# Fitting a nanobody to the strands and loops of a PEGA domain

How does a binder grip a surface where greasy side chains sit among hydroxyls, amides and acids? Covering the nonpolar groups pays, but every polar group buried with them gives up water and needs a new partner. That is the problem posed by this patch of strands and loops on a PEGA domain protein from Candidatus Brocadiales.

The binder is a 126-residue nanobody, and each variant changes one residue of the parent sequence, the best design so far. All structures and binding effects here are computed, not measured.

Target: MGDFGSIIQDSSKIQEETITVEIISNPLGANIEVNNDYIGKTPCTVSLPANYKGEFTRDTIVQALPVIGGQYSQQKSFIGGYDHDYIVNDVIPKRIFFDMNLQPVQPDINVDIDE

Starting nanobody: QVQLQESGGGLVQAGGSLRLSCAASGSSFSILIMGWYRQAPGKEREFVAGILRSGLAVYADSVKGRFTISRDNAKNTVYLQMNSLKPEDTAVYYCAVKTRPGGGVRLGSPSAYDYWGQGTQVTVSS

Backbone model:
């Protein structure tokens, strides 16, 4: 290494930190995928790459696939990897919960009476 | 403000194909997520597919393997290729986009999206 400033900057830019995320569901036993890669059955953990602010370093979709008939796949989407003032990356949560009993159908404007 | 224009709907026989397009326009916007919803007569609006800027996509269980969502970030346009169409796919198809950040968004929730198109009719005859 011939450049002290380069070494410092390279360590800061290359240093890859991770955050461990707990993934839970109700009922337990849902199959978890992160960006289409299988992780495990809930309850499980995954270590995700993080920047120095604890934010996602890439767009990330976490899916919970049911193992019980009558349930539907659930998912949460996170924005990551943007270095721009107008785009704010999502902070990596310590825990993600999936309610596997949620139905995929969403009400129109006339059915949101109990909000 | 973002304006959405859908196209590509129409009448098709069962087993046929259609490709929907939705172009987003407006000044000073970033399109984070683009998606498609549909609503059949007498039924609730339902999620079809969503796609992030990176190209990562999620599909409703009912359309997996038959529909493909894609986007062209340079044109701010989302596409839905619909193959092996069935009469139960008959619906008005709506384009939607998210421009505001927000952690842990359910792509299937209509509240995830900031702007909606007016819809395009798809009719699949048996």

Numbering runs sequentially along each chain, without antibody conventions. Substitutions are always in the binder.

## CDR3 along the target's strand

R106I replaces a CDR3 arginine that rests against the target's L102. Carrying it, the binder is predicted to attach about as firmly as before, and the parent stays. Isoleucine only grazes the target's Q75 and K76, and the binder's L32 loses contact with target I87. The arginine's charge appears dispensable.

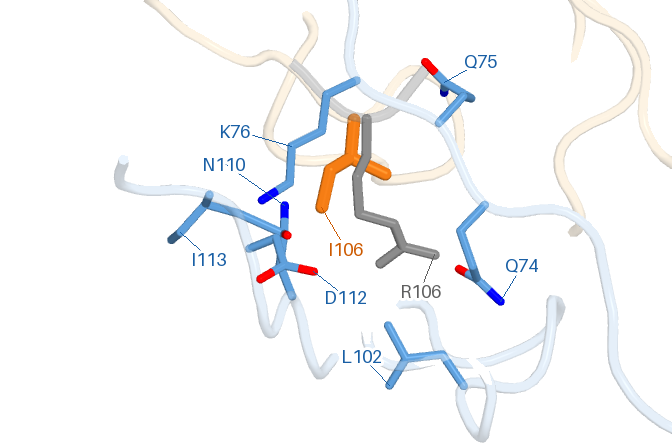
R106I near target Q75, K76 and L102, with the old side chain gray, the new one orange and target residues blue. Only one of the repeated predictions is pictured each time, with dashes for its possible hydrogen bonds; the description keeps to bonds found in a majority of the models.

G104Q adds a side chain to a CDR3 glycine that brushes the target's K76, S77, F78 and D90. As far as predicted binding goes, it is detrimental. Glutamine packs against F78, and the binder's L107 gains a backbone hydrogen bond to target Q75, so the contacts don't explain the loss. Perhaps the loop needs glycine's conformational freedom.

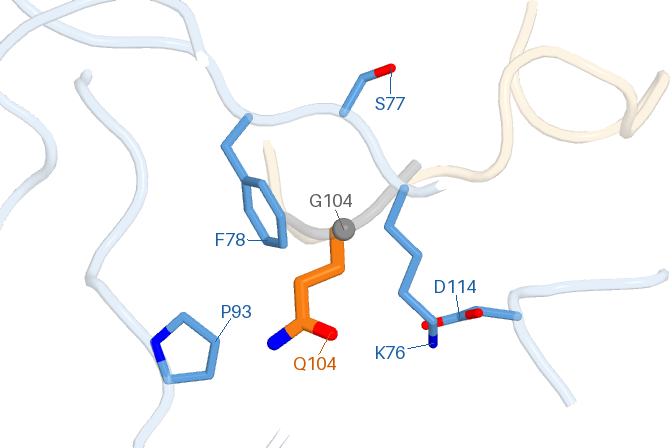
G104Q beside target K76, S77 and F78.

## CDR2 and its neighbors over I61

L56A trims a CDR2 leucine that lies across the target's N35, D59, T60 and I61. The variant's affinity is estimated to be far lower than the parent's. No reliable binding pose emerges, which suggests that a methyl group covers too little of this patch.

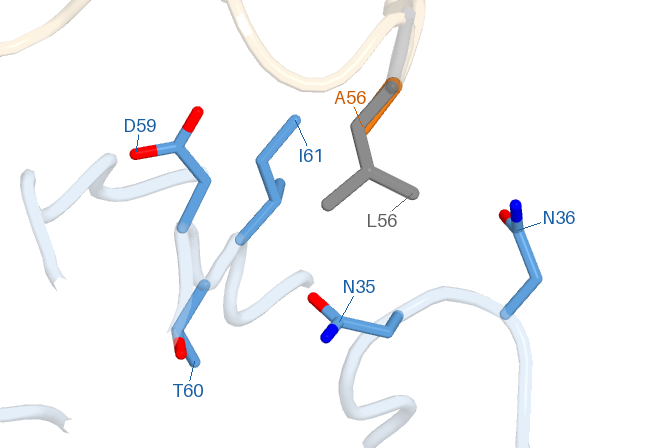
L56A laid onto the parent's pose, with target N35, D59, T60 and I61.

V58A shortens a nearby CDR2 valine that contacts the target's I61 and Q75. The modeled binder is better able to bind, and V58A is carried forward. Alanine hardly reaches either residue, but CDR3 gains backbone hydrogen bonds, from binder V105 to target S77 and from binder L107 to target Q75. Less bulk may let that loop settle against the strand.

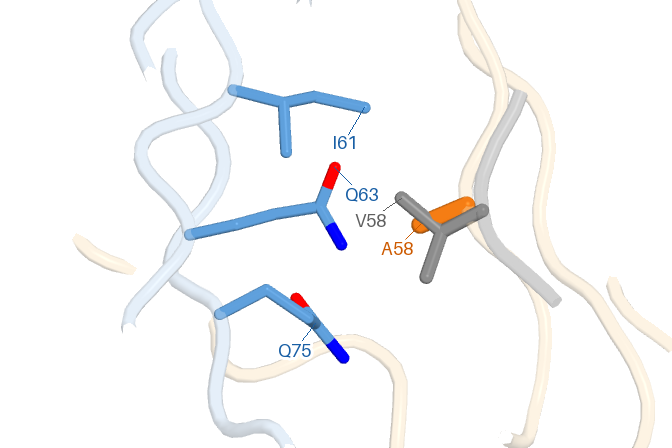
V58A facing target I61, Q63 and Q75.

## Around D90, I61 and V88

G102S gives a hydroxyl to a CDR3 glycine that just skims the target's D90. Modeling suggests that the binder loses affinity. Serine engages D90 no more closely, while the binder's L52 loses a contact with target I79. A side chain here may disturb the loop's shape.

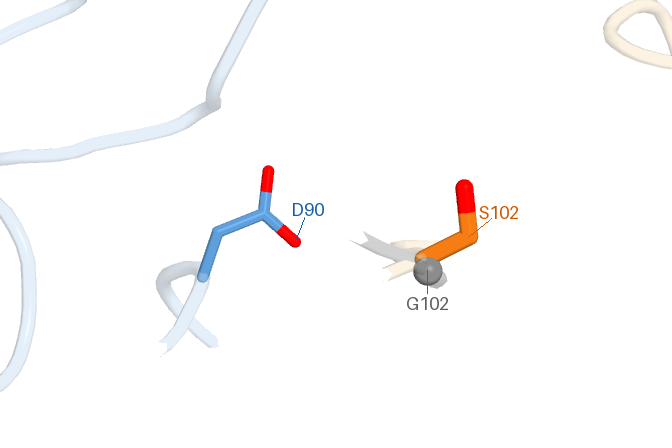
G102S next to target D90.

L56I swaps the leucine on the target's N35, D59, T60 and I61 for its isomer. Predicted affinity decreases relative to the parent. Isoleucine keeps N35 and I61 but lets go of D59 and T60, and binder L52 parts from target I79. Shape evidently matters alongside hydrophobicity: branching nearer the backbone seems to cover the patch less well.

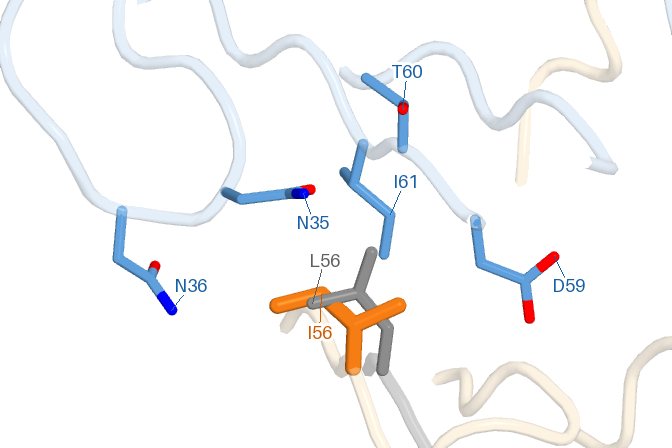
L56I against target N35, D59, T60 and I61.

G102K puts a positive charge on the glycine at the edge of the target's D90. With it, the binder is expected to attach less firmly. No salt bridge forms, and the binder's E46, L52 and P110 lose their respective contacts with the target's V105, I79 and Q106. As with serine, the likely cost is giving up glycine's flexibility for no new partner.

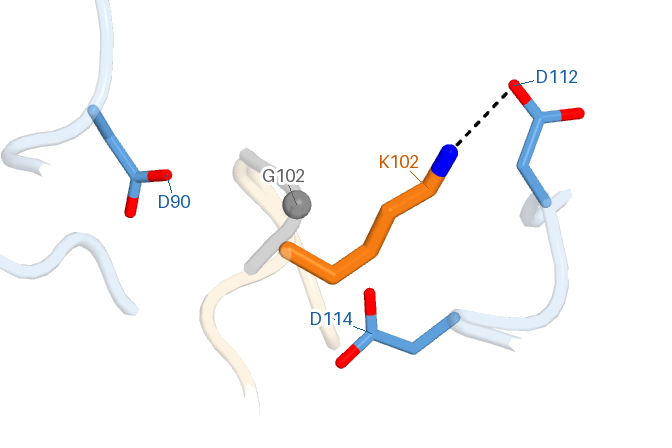
G102K with target D90, D112 and D114.

P101M replaces a CDR3 proline that touches the target's V88 in the starting complex. For predicted binding, the substitution is severely detrimental. The variant has no dependable pose. Proline's ring restricts the backbone and may organize the three glycines that follow, a job methionine is poorly built for.

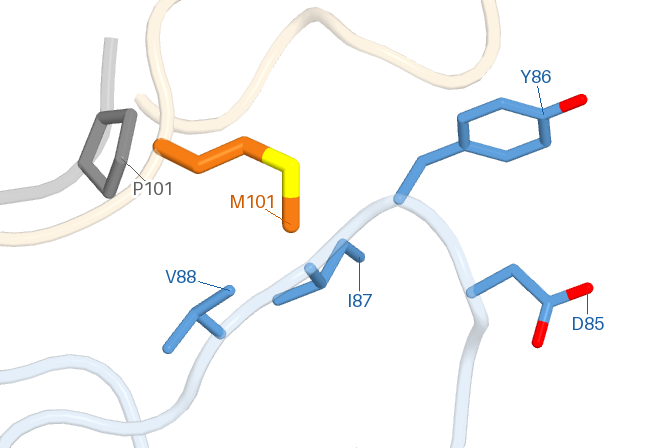
P101M near target Y86, I87 and V88.

G104Y places an aromatic ring on a glycine that, in the current parent, makes a backbone-to-backbone hydrogen bond with target S77. Its affinity is estimated to be lower than the parent's. Tyrosine hydrogen-bonds to the target's K76 and packs on K76 and F78, but the S77 bond disappears, as does the one from binder L107 to target Q75. Binder E46 and L52 also lose contacts. Together with glutamine, this suggests that a large side chain compromises the loop's fit despite adding packing.

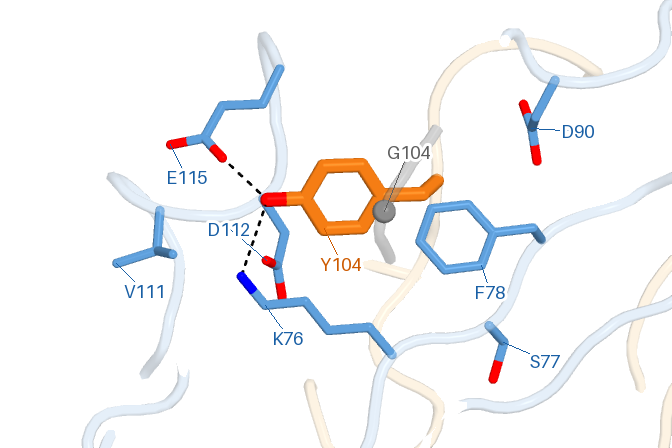
G104Y beside target K76, S77 and F78.

L56D puts a carboxylate where leucine covers the target's N35, D59, T60 and I61. The modeled binder is far less able to bind. No convincing pose is found, plausibly because aspartate removes nonpolar surface and brings a negative charge close to D59.

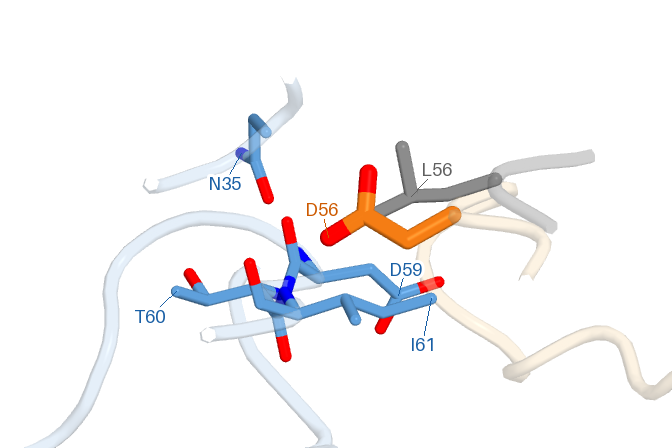
L56D laid onto the parent's pose, with target N35, D59, T60 and I61.

## CDR1 and the base of CDR3

S30K lengthens a CDR1 serine that makes only glancing contact with the target's I87. Modeling suggests that the binder gains affinity, and S30K joins V58A in the parent. Lysine now packs against I87. Its methylene chain probably supplies nonpolar contact while the charged tip stays in water.

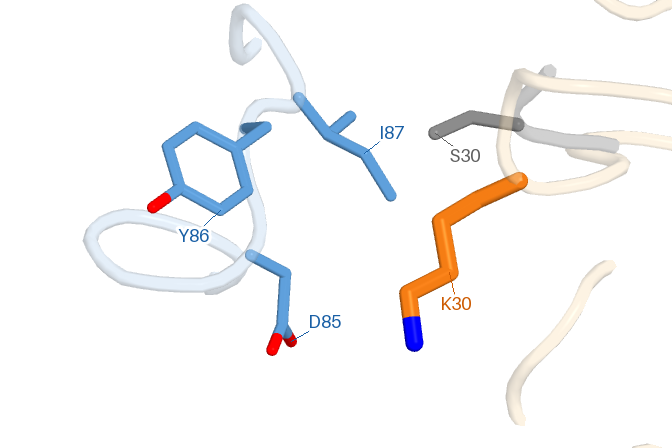
S30K alongside target D85, Y86 and I87.

K98R exchanges one basic residue for another at the base of CDR3, where lysine has no lasting contact with the target. Predicted affinity increases, so this substitution is also kept. Arginine makes no steady contact either, and binder P101 loses its packing on target V88. The contacts don't account for the gain, though arginine might support the loop from within the nanobody.

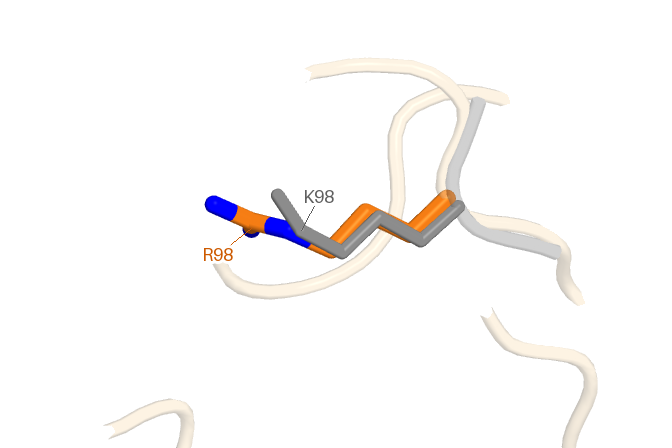
K98R, with no target residue close enough to be drawn.

## CDR2 at D59 and CDR3 at S77

S54G removes the side chain of a CDR2 serine that packs against the target's D59 and hydrogen-bonds to it through both backbone and hydroxyl. Carrying it, the binder is predicted to attach less firmly. Glycine keeps the backbone bond and adds one to target Y82, but the hydroxyl bond is gone and binder L56 slips off target N35. Serine's compact grip on the carboxylate seems worth more than the replacement bond.

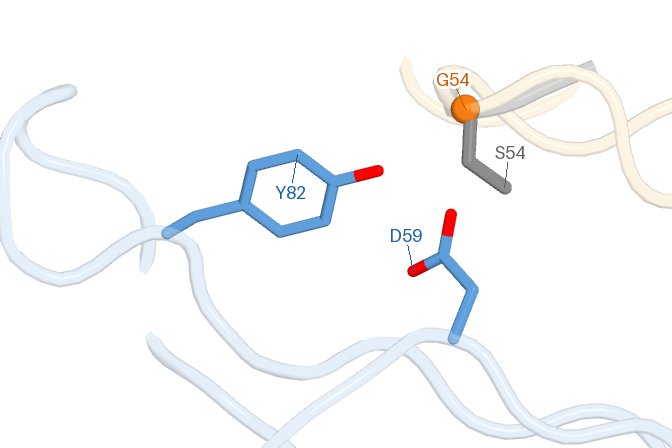
S54G with target D59 and Y82.

L56N offers a neutral amide in place of the leucine spanning the target's N35, D59, T60 and I61. As far as computed binding goes, it is strongly detrimental. Again no trustworthy pose appears. Charge repulsion therefore cannot be the whole story at this position, and the loss of nonpolar bulk fits alanine, aspartate and asparagine alike.

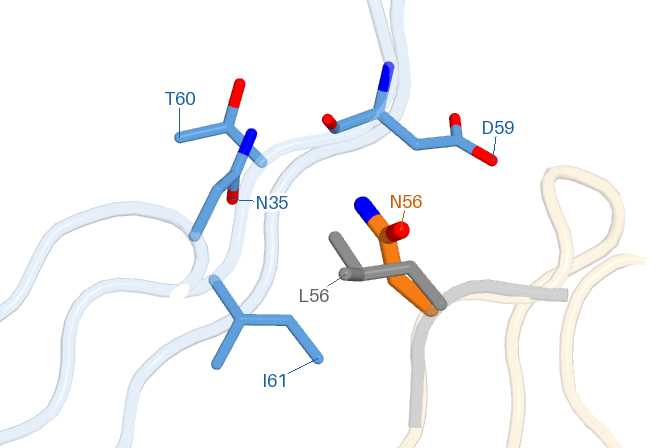
L56N laid onto the parent's pose, with target N35, D59, T60 and I61.

V105E makes an acid of the binder's CDR3 valine, which holds target S77 through backbone hydrogen bonds. The variant's affinity is estimated to fall below the parent's. Those bonds survive, and binder L107 even gains contact with target I61, so the contacts leave the decline unexplained. Valine's preference for an extended backbone may be what counts.

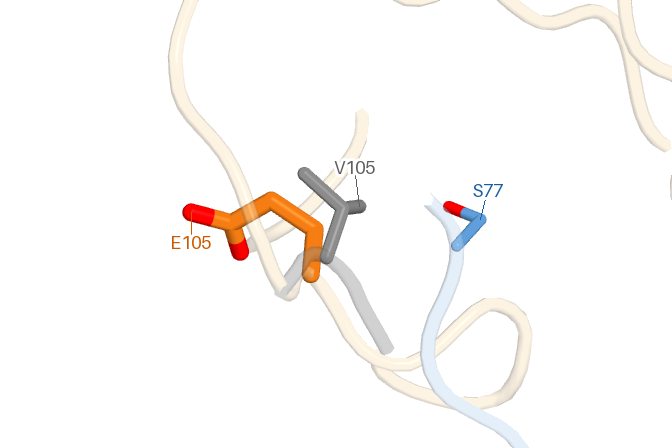
V105E opposite target S77.

G103A adds a methyl group to the CDR3 glycine whose backbone hydrogen-bonds to the target's D90. The modeled binder is about as able to bind as before, and the parent is unchanged. Alanine loses that bond but packs against the target's F78 and D90, apparently an even trade.

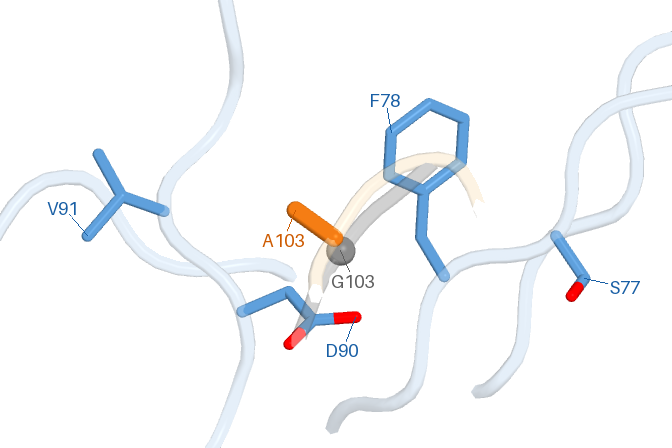
G103A near target F78 and D90.

V105N puts an uncharged polar residue in place of the binder valine paired with target S77. Modeling suggests a loss of affinity. The backbone bonds again persist, and binder P101 regains contact with target V88. Since glutamate and asparagine both fall short, the likelier cause is losing valine's nonpolar, strand-favoring side chain rather than introducing a charge.

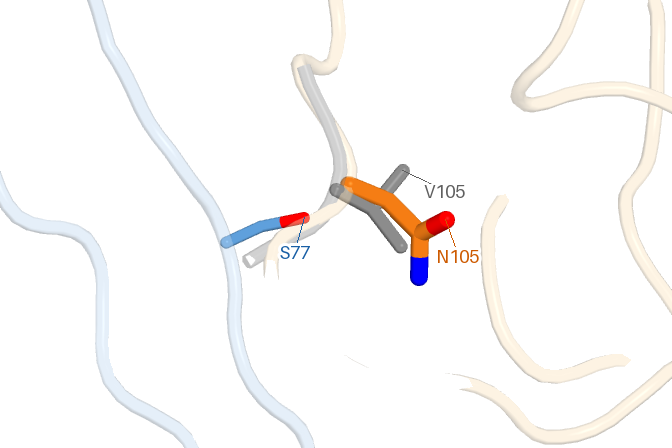
V105N opposite target S77.

S54R puts a long, positive side chain where serine hydrogen-bonds to the target's D59. Computed affinity decreases relative to the parent. The pose shifts, and arginine reaches the target's G80 and G81 and forms a salt bridge with D83. The backbone bond to D59 remains, but the side-chain bond is lost, as it was with glycine. The binder's E46, R53 and L56 also lose contact with the target's V105, Y82 and N35, respectively. The salt bridge apparently cannot repay the disturbed fit.

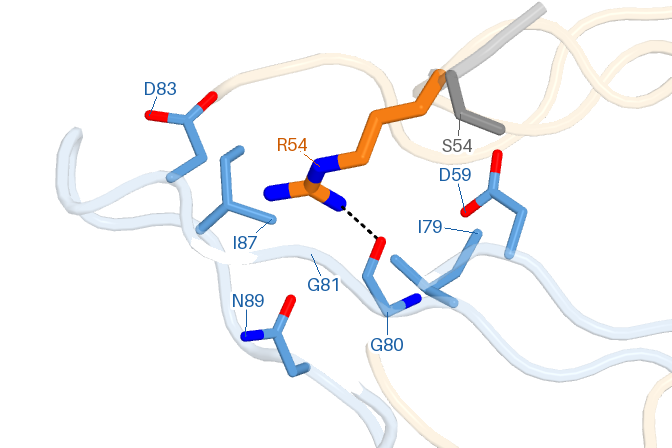
S54R with target D59, G80, G81 and D83, the parent laid onto the new pose.

## What this target wants from a binder

The best design combines V58A, S30K and K98R. It has a confidently modeled interface and is predicted to bind far better than the starting nanobody.

Final nanobody: QVQLQESGGGLVQAGGSLRLSCAASGSSFKILIMGWYRQAPGKEREFVAGILRSGLAAYADSVKGRFTISRDNAKNTVYLQMNSLKPEDTAVYYCAVRTRPGGGVRLGSPSAYDYWGQGTQVTVSS

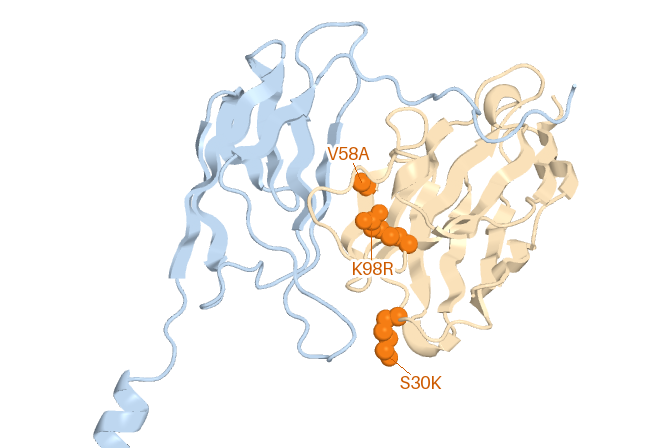
The whole final complex, with the target pale blue, the binder pale orange and the side chains that differ from the start as orange spheres.

In CDR2, the predictions favor leucine at 56 to cover the target's patch around I61, serine at 54 to hydrogen-bond with D59, and a small alanine at 58. Shrinking L56 or making it polar is especially costly, and even isoleucine falls short.

In CDR3, they favor a backbone that pairs with target S77, supported by proline at 101, glycines at 102 and 104, and valine at 105. Position 103 tolerates alanine and position 106 isoleucine. Arginine is preferred to lysine at 98, for reasons the contacts don't reveal.

At the rim, the models favor lysine at 30, long enough to reach target I87. In the final complex, binder L32 also covers target I79 and I87, while framework residues E44 and E46 rest on target V105 and binder D61 hydrogen-bonds to target S73. None of those four was varied.

Overall, the predictions argue against bulking up the glycines at 102 and 104, putting polar residues at binder positions 56 or 105, or trading the close hold on target D59 for a more distant salt bridge.